The target is an ASCH domain-containing protein from a candidate bacterial phylum, or possibly one domain of it: MDHVAILNKQWKIIPKLLNRQKTIESRWLKNRSAPWDRVRAGDVVYFKEAGEPVTLRAEVSGVEQYESLTSEKIKEIISLYGGEGKIFLNNPDNLDWFLPKRYCILIFIKNVSEIDPFHIDKLGYGTGAAWMCVGDINAVKKI

The starting binder is an antibody Fv, with a heavy chain (HC) and a light chain (LC): VH: QVQLQQPGAEVVKPGASVRLSCKASGYTFTNSAMNWVKQRPGQGLEWIGNIDFRDGFVNHNEKFKSKATLTADTSSSTAYMQLSSLTSDDSAVYYCARHKGFSDLILYWGQGTTLTVSS VL: DVQMTQSPASLSVSVGETVTITCRASENIGYYLAWYQQKQGKSPQLLVYAVDFLGAGVPSRFSGSGSGTQYSLKINSLQSEDFGSYYCQHINSSRTTFGSGTKLEIK

Predicted complex (target, then binder):
Amino acid sequence: MDHVAILNKQWKIIPKLLNRQKTIESRWLKNRSAPWDRVRAGDVVYFKEAGEPVTLRAEVSGVEQYESLTSEKIKEIISLYGGEGKIFLNNPDNLDWFLPKRYCILIFIKNVSEIDPFHIDKLGYGTGAAWMCVGDINAVKKI
Amino acid sequence: QVQLQQPGAEVVKPGASVRLSCKASGYTFTNSAMNWVKQRPGQGLEWIGNIDFRDGFVNHNEKFKSKATLTADTSSSTAYMQLSSLTSDDSAVYYCARHKGFSDLILYWGQGTTLTVSS
Amino acid sequence: DVQMTQSPASLSVSVGETVTITCRASENIGYYLAWYQQKQGKSPQLLVYAVDFLGAGVPSRFSGSGSGTQYSLKINSLQSEDFGSYYCQHINSSRTTFGSGTKLEIK
């Protein structure tokens, strides 16, 4: 299954993926939404920044999911996965951002590569979607 | 159950090279990293570096960058560390140590290989 | 690199005493701190991670605390099996550092 991860441009995540400073893509959610229970080892993830074309491809090597998050569980996840070489959180000490989150998905990636850029059609995925479970990437490529 | 198997001892001559091995079992080898740690007699723990089995990426302590070469064979679930240009300062116990799953936490340790560099 | 300095370097204590070992980091390391125990002739074993989470099977007489650059490991009512060396660690997958070590000896 193919996925598109949409990244915050201000966090400059694309270079971190390319230089191996980031090997885990995380999603922190108030409600169960994509990619909860929909991403698995063997899947492919394409990366883009918001408003930019897709430029990277990676393979999913594993997934860990956490529900019913408490402040203690959040602290534990951050201590285990939050650093450089893993999630590489920009602001791991800002617990206020994490407190309303009830779900966490850790998506472990490997074999990150640059690809020829392409734009996607987000029709049917919602205007603010940060993750699209697309099935086949060719179904969402423009042109 | 995760297990890390290391040879108990190696004896080598000064100036030679040696390749130390660490065979993992009881866990998915390719979804973690293997660390190597040096401990001289009566001394503390020194981190040498690690190798990530997902893509073969290596991080080194700069002190050991020219001394130690880290490799892995995922088909045999074995990590290797080659130590070059051996001197008496390289005589130590060398541990391999593995993370808990995909985390940054070192949890599983081999029993260590005692390396003796002597004429 | 983050330097991890432990104190004391060694300590002579009796069974039943309460012991506190300290670890100081050269910069703020947040939750990225673990403690290991190494008994004579054995491999290190995890005691504490994320500052204050006990490892599996670790007795409740062990506890960790601290934040920023200063951290402590406390052993309440020390038992005979607790003698050995203790190391703090800056948890970091790309460049980790162990503390200088603290040896607990029987008085």

The site centers on a helical stretch of the target bearing E72, K75, E76, S79, L80 and Y81. Around it lie the loop from G83 to K86, the loop residue R20, and a strand surface that includes E64 and F108. Binder residues carry the prefix HC or LC and are numbered sequentially along each chain, not by an antibody convention; residues without a prefix belong to the target. All structures and effects described here are computed predictions, and no binding has been measured. Each variant makes one change to the reference, which is the best design at that point and is initially the starting Fv.

LC Y49A, a framework change, is predicted to impair binding severely. In the reference, this tyrosine hydrogen-bonds to E76 and lies against both E76 and L80. Alanine has neither the hydroxyl nor the ring, and the variant cannot be placed reliably on the target. The tyrosine probably anchors the light chain to the helix, and it is retained.

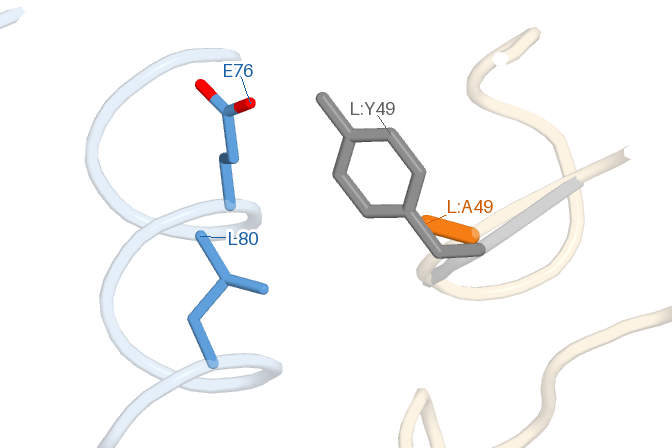
LC Y49A overlaid on the reference pose near E76 and L80, with the old side chain in gray, the new one in orange and target residues in blue. Each close-up shows one of several predicted models, with close polar atoms joined by dashes; the text counts only contacts that most of the models share.

At the neighboring CDR-L2 position, LC A50N is expected to hurt considerably. The alanine only grazes K75 and S79, yet with asparagine the binding mode becomes uncertain. A residue with so little contact can still matter if it sits where nothing larger fits, which may be the case here. Alanine stays.

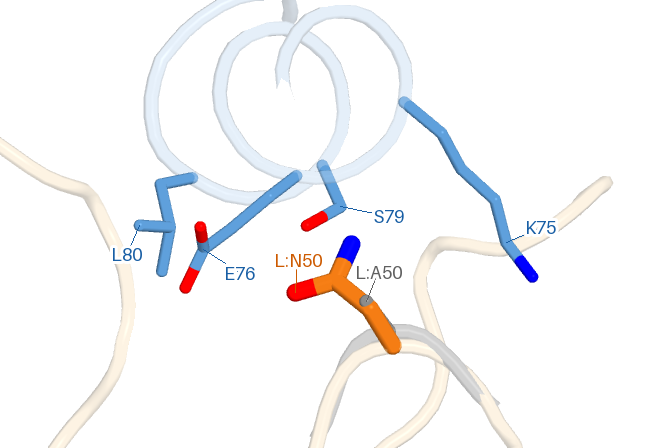
LC A50N overlaid on the reference pose, with K75, E76, S79 and L80.

With HC D104E in CDR-H3, predicted affinity is lower. The aspartate forms a salt bridge with K86 and rests against L80 and K86, while its backbone hydrogen-bonds to that of L80. Glutamate keeps the charge but adds a methylene group, and no dependable pose results. The shorter side chain may be what lets the salt bridge and the backbone bond form together, and the reference keeps it.

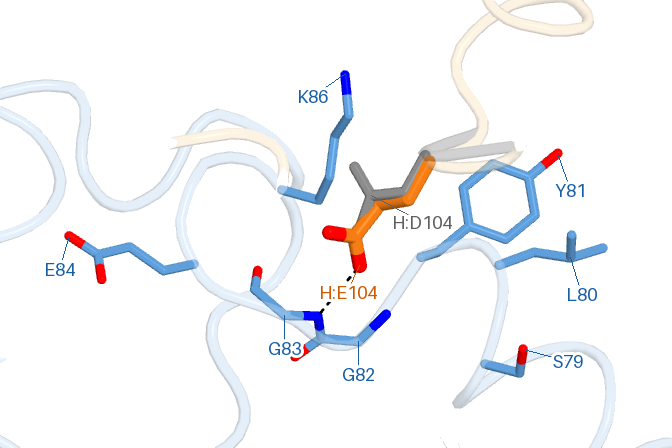
HC D104E beside the target segment from S79 to E84, and K86.

LC I91Y, in CDR-L3, is predicted to improve binding. Isoleucine makes only marginal contact with S79, whereas tyrosine hydrogen-bonds to its backbone. The longer side chain appears to span the gap and bring a polar group to the helix. This variant becomes the reference.

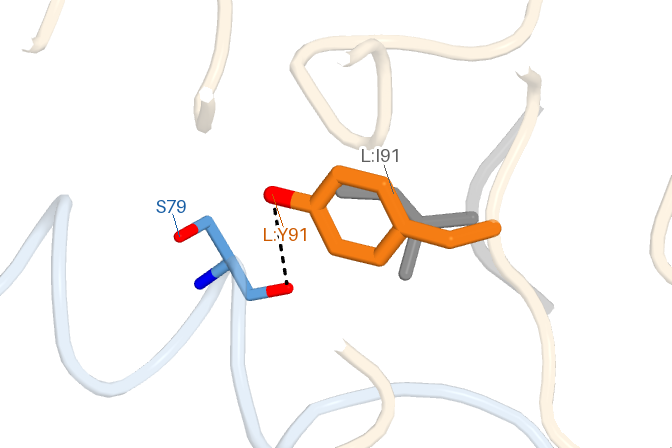
LC I91Y and the target's S79.

Predicted affinity is much lower for LC F53K. The phenylalanine of CDR-L2 lies across E72, K75 and E76. Lysine forms a salt bridge with E72 and still touches E76 but no longer covers K75; elsewhere, LC S93 gains contact with K86. Although these target residues are charged, their side chains have nonpolar stems, and a ring spread over them seems to be worth more than an exposed ion pair. A positive charge near K75 may add to the cost. The change is discarded.

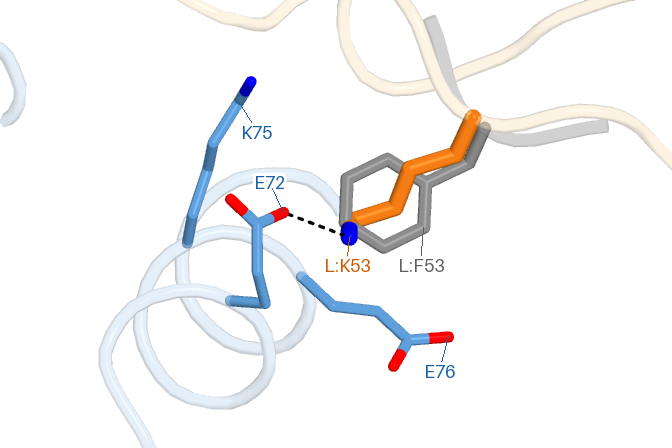
LC F53K with E72, K75 and E76.

In CDR-L1, LC Y32R is expected to help. The tyrosine contacts I78 and S79 and hydrogen-bonds to the backbone of I78. Arginine keeps only the contact with S79, and the bond from LC Y91 to the S79 backbone also disappears. Since interactions are lost rather than gained, the contacts do not explain the result. The variant becomes the reference and carries LC I91Y forward with it.

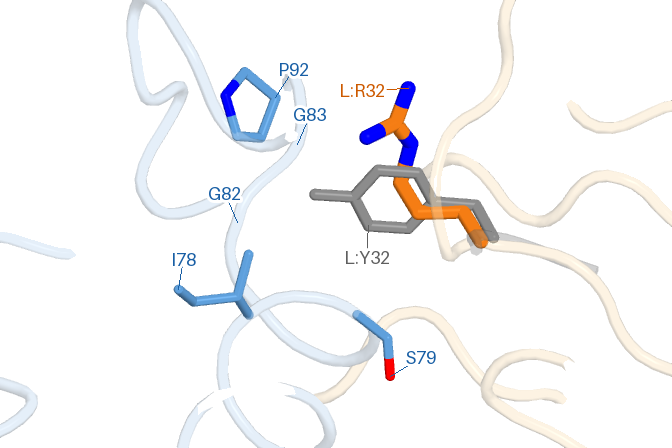
LC Y32R among I78, S79, G82, G83 and P92.

HC L105T is predicted to impair binding greatly. This CDR-H3 leucine meets L80 in a hydrophobic contact, within a site that is otherwise rich in polar residues. Threonine is shorter and partly polar, so it probably cannot reproduce the fit, and the position of the Fv on the target is no longer well defined. Leucine is kept.

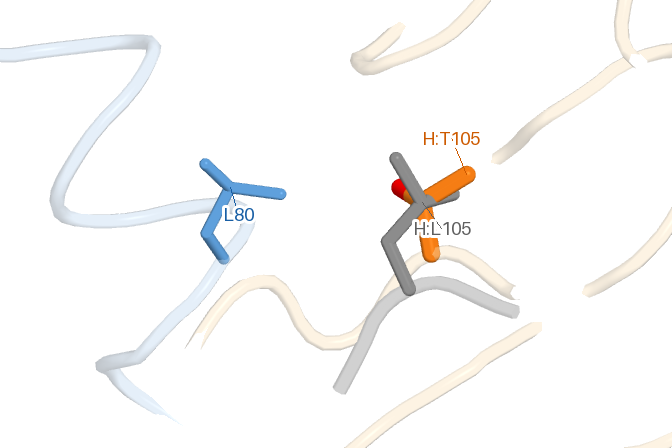
HC L105T overlaid on the reference pose next to L80.

For HC F102R, also in CDR-H3, predicted affinity is higher. The phenylalanine rests on F108 of the strand surface. Arginine preserves that contact and adds a hydrogen bond to the backbone of S61, although HC R54 loses its hydrogen bond to T23. Arginine plausibly suits this spot because it can lie along an aromatic ring while donating a hydrogen bond from its tip. The change joins the two light-chain changes in the reference.

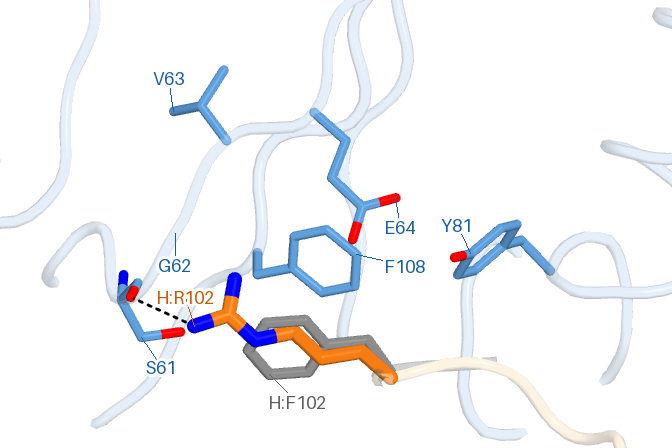
HC F102R with S61 to E64, Y81 and F108.

HC D52E, in CDR-H2, leaves predicted affinity essentially unchanged. Aspartate lies against R20 and forms a salt bridge with it; glutamate gives up the close packing but keeps the bridge. In contrast to HC D104, this position seems to accept an acid of either length, perhaps because the flexible R20 can adjust. The reference remains as it is.

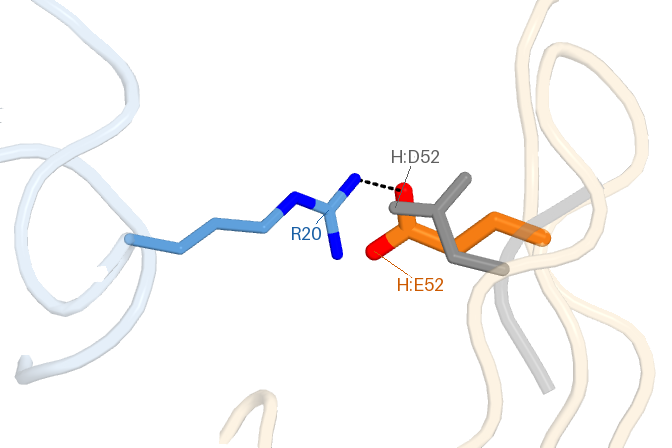
HC D52E and the target's R20.

HC F57Y is expected neither to help nor to hurt. Both rings sit against R20, and the added hydroxyl finds no hydrogen-bonding partner on the target. A salt bridge appears elsewhere, between HC R102 and E64, without a net predicted benefit. Either aromatic residue appears adequate, and phenylalanine is retained.

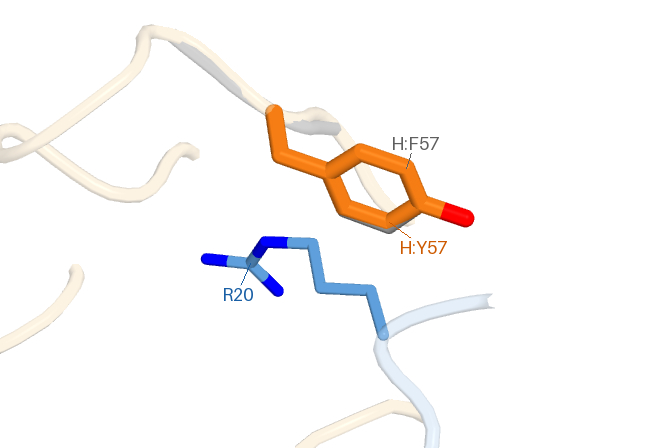
HC F57Y beside R20.

LC A50L is predicted to impair binding strongly. Leucine replaces the alanine that brushes K75 and S79 and, like asparagine, leaves the pose uncertain. That a polar and a nonpolar residue of similar size behave alike points to bulk as the likely problem. The light chain seems to need a small residue here to approach the helix, so alanine remains.

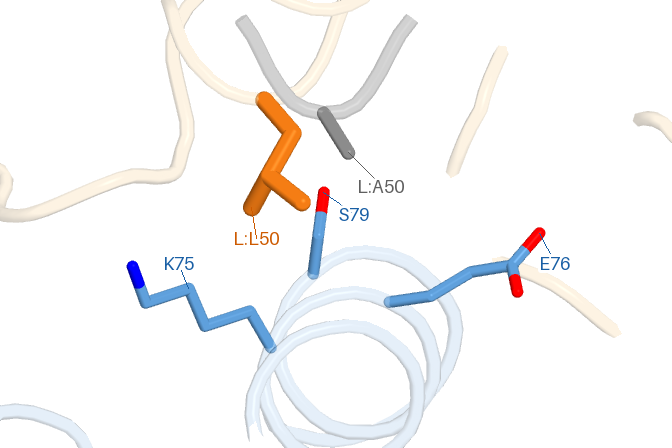
LC A50L facing K75, E76 and S79.

With LC S94H in CDR-L3, predicted affinity is about the same. Serine is only just in contact with E84, while histidine hydrogen-bonds to the backbone of R20 and lies against G85. These new contacts with the target's loops may repay no more than the cost of desolvating and ordering the larger side chain. The change is not adopted.

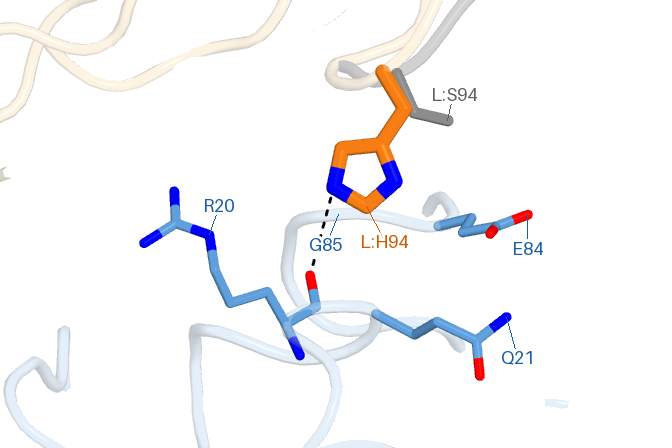
LC S94H with R20, Q21, E84 and G85.

HC L105N is expected to hurt a great deal. Asparagine is close to leucine in shape but presents a polar amide to L80, and the model finds no convincing arrangement of the complex. Together with the threonine variant, this suggests that the contact depends on nonpolar surface. The reference is unaltered.

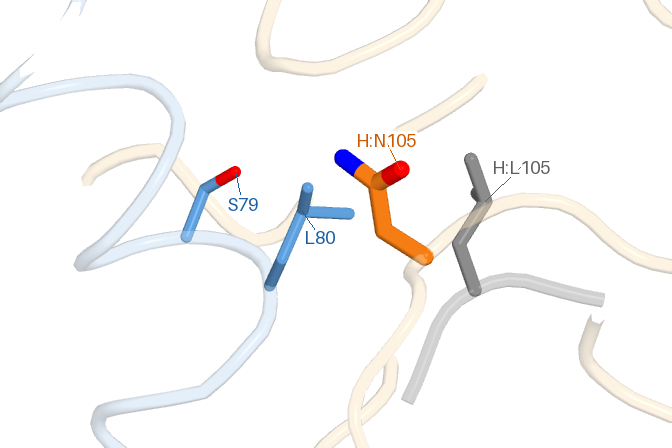
HC L105N overlaid on the reference pose, with S79 and L80.

LC Y31K lowers predicted affinity. By this stage the CDR-L1 tyrosine lies against K75, D93 and L95. Lysine loses these contacts and makes a hydrogen bond to S79 through its backbone. The hydrogen bond from LC N28 to D93 and the packing of LC Y91 against S79 are also lost, while HC R102 gains a salt bridge with E64. As at LC F53, lysine seems a poor substitute for a broad ring next to K75, and tyrosine stays.

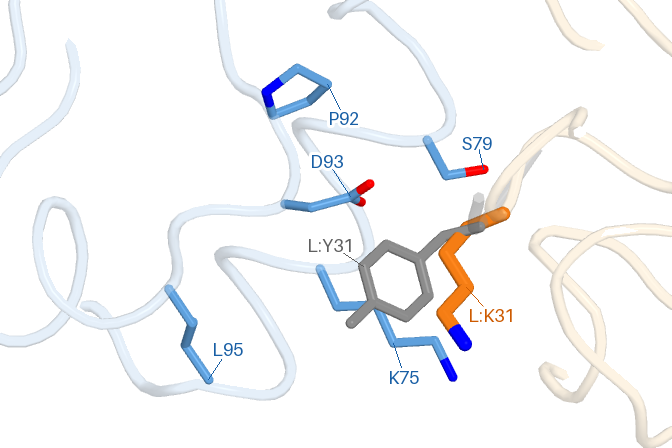
LC Y31K with K75, S79, P92, D93 and L95.

For HC S103Y, predicted affinity is far lower. The serine tucks against L80 and Y81, where the helix gives way to a loop. With tyrosine the docking is unreliable, most likely because the ring has no room and would push CDR-H3 away from the target. Serine is retained.

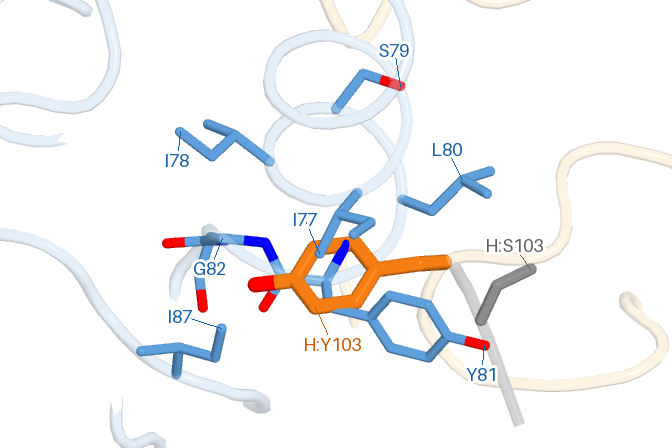
HC S103Y overlaid on the reference pose, with I77 to G83 and I87.

LC Y91D is expected to hurt markedly. In the current reference, the tyrosine both lies against S79 and hydrogen-bonds to it. Aspartate yields no trustworthy pose; it is probably too short to do the same, and its charge would be costly to bury. Since isoleucine was workable here without a hydrogen bond, bulk and nonpolar character appear to matter as well. Tyrosine is kept.

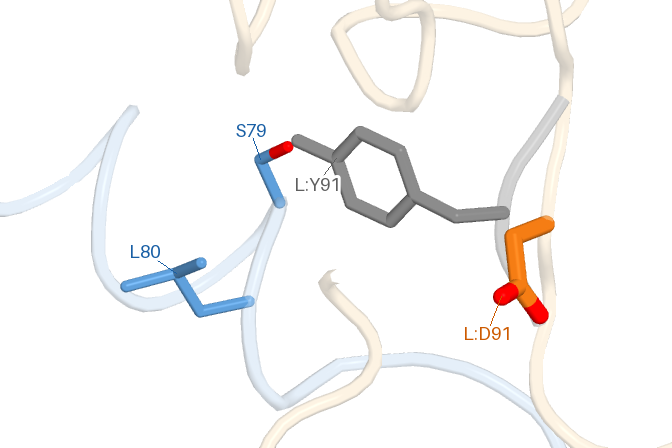
LC Y91D near S79 and L80.

HC L105Y is predicted to impair binding substantially. Tyrosine offers L80 ample nonpolar surface, but it is larger and more rigid than leucine, and the pose is again unresolved. With threonine and asparagine also disfavored, the position seems to require both the size and the aliphatic character of leucine. The change is not carried forward.

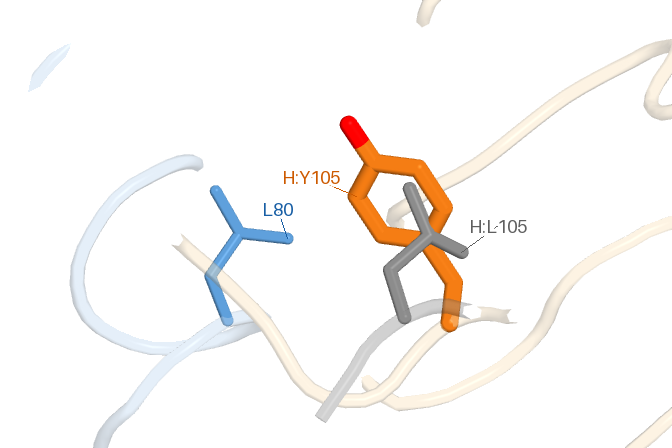
HC L105Y overlaid on the reference pose beside L80.

The best design overall combines LC I91Y, LC Y32R and HC F102R. Its predicted affinity is far higher than that of the starting Fv, and its interface is modelled with confidence.

Its sequence is: VH: QVQLQQPGAEVVKPGASVRLSCKASGYTFTNSAMNWVKQRPGQGLEWIGNIDFRDGFVNHNEKFKSKATLTADTSSSTAYMQLSSLTSDDSAVYYCARHKGRSDLILYWGQGTTLTVSS VL: DVQMTQSPASLSVSVGETVTITCRASENIGYRLAWYQQKQGKSPQLLVYAVDFLGAGVPSRFSGSGSGTQYSLKINSLQSEDFGSYYCQHYNSSRTTFGSGTKLEIK

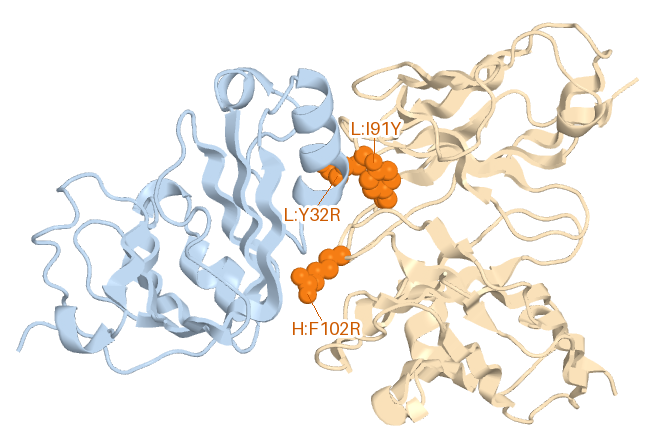
The final complex, with the target in pale blue, the binder in pale orange and the side chains that differ from the start as orange spheres.

The predictions favor a binder that fits closely around the helix from E72 to Y81. On the light chain, this calls for aromatic residues: LC Y49 against E76 and L80, LC F53 across E72, K75 and E76, LC Y31 over K75, D93 and L95, and LC Y91 at S79. Arginine is preferred to tyrosine at LC 32, for reasons the contacts leave open. In CDR-H3, the favored residues are a leucine at HC 105 against L80, a short acid at HC 104 to pair with K86, and an arginine at HC 102 that lies on F108 and reaches the backbone of S61. LC 50 and HC 103 are best kept small.

The contacts around R20 appear more tolerant, accepting either acid at HC 52, phenylalanine or tyrosine at HC 57, and serine or histidine at LC 94. The predictions argue against adding bulk where the binder approaches the helix most closely, against disturbing the leucine contact with L80, and against replacing the rings at LC 31, 49, 53 and 91 with small or charged residues, even where a new salt bridge can form.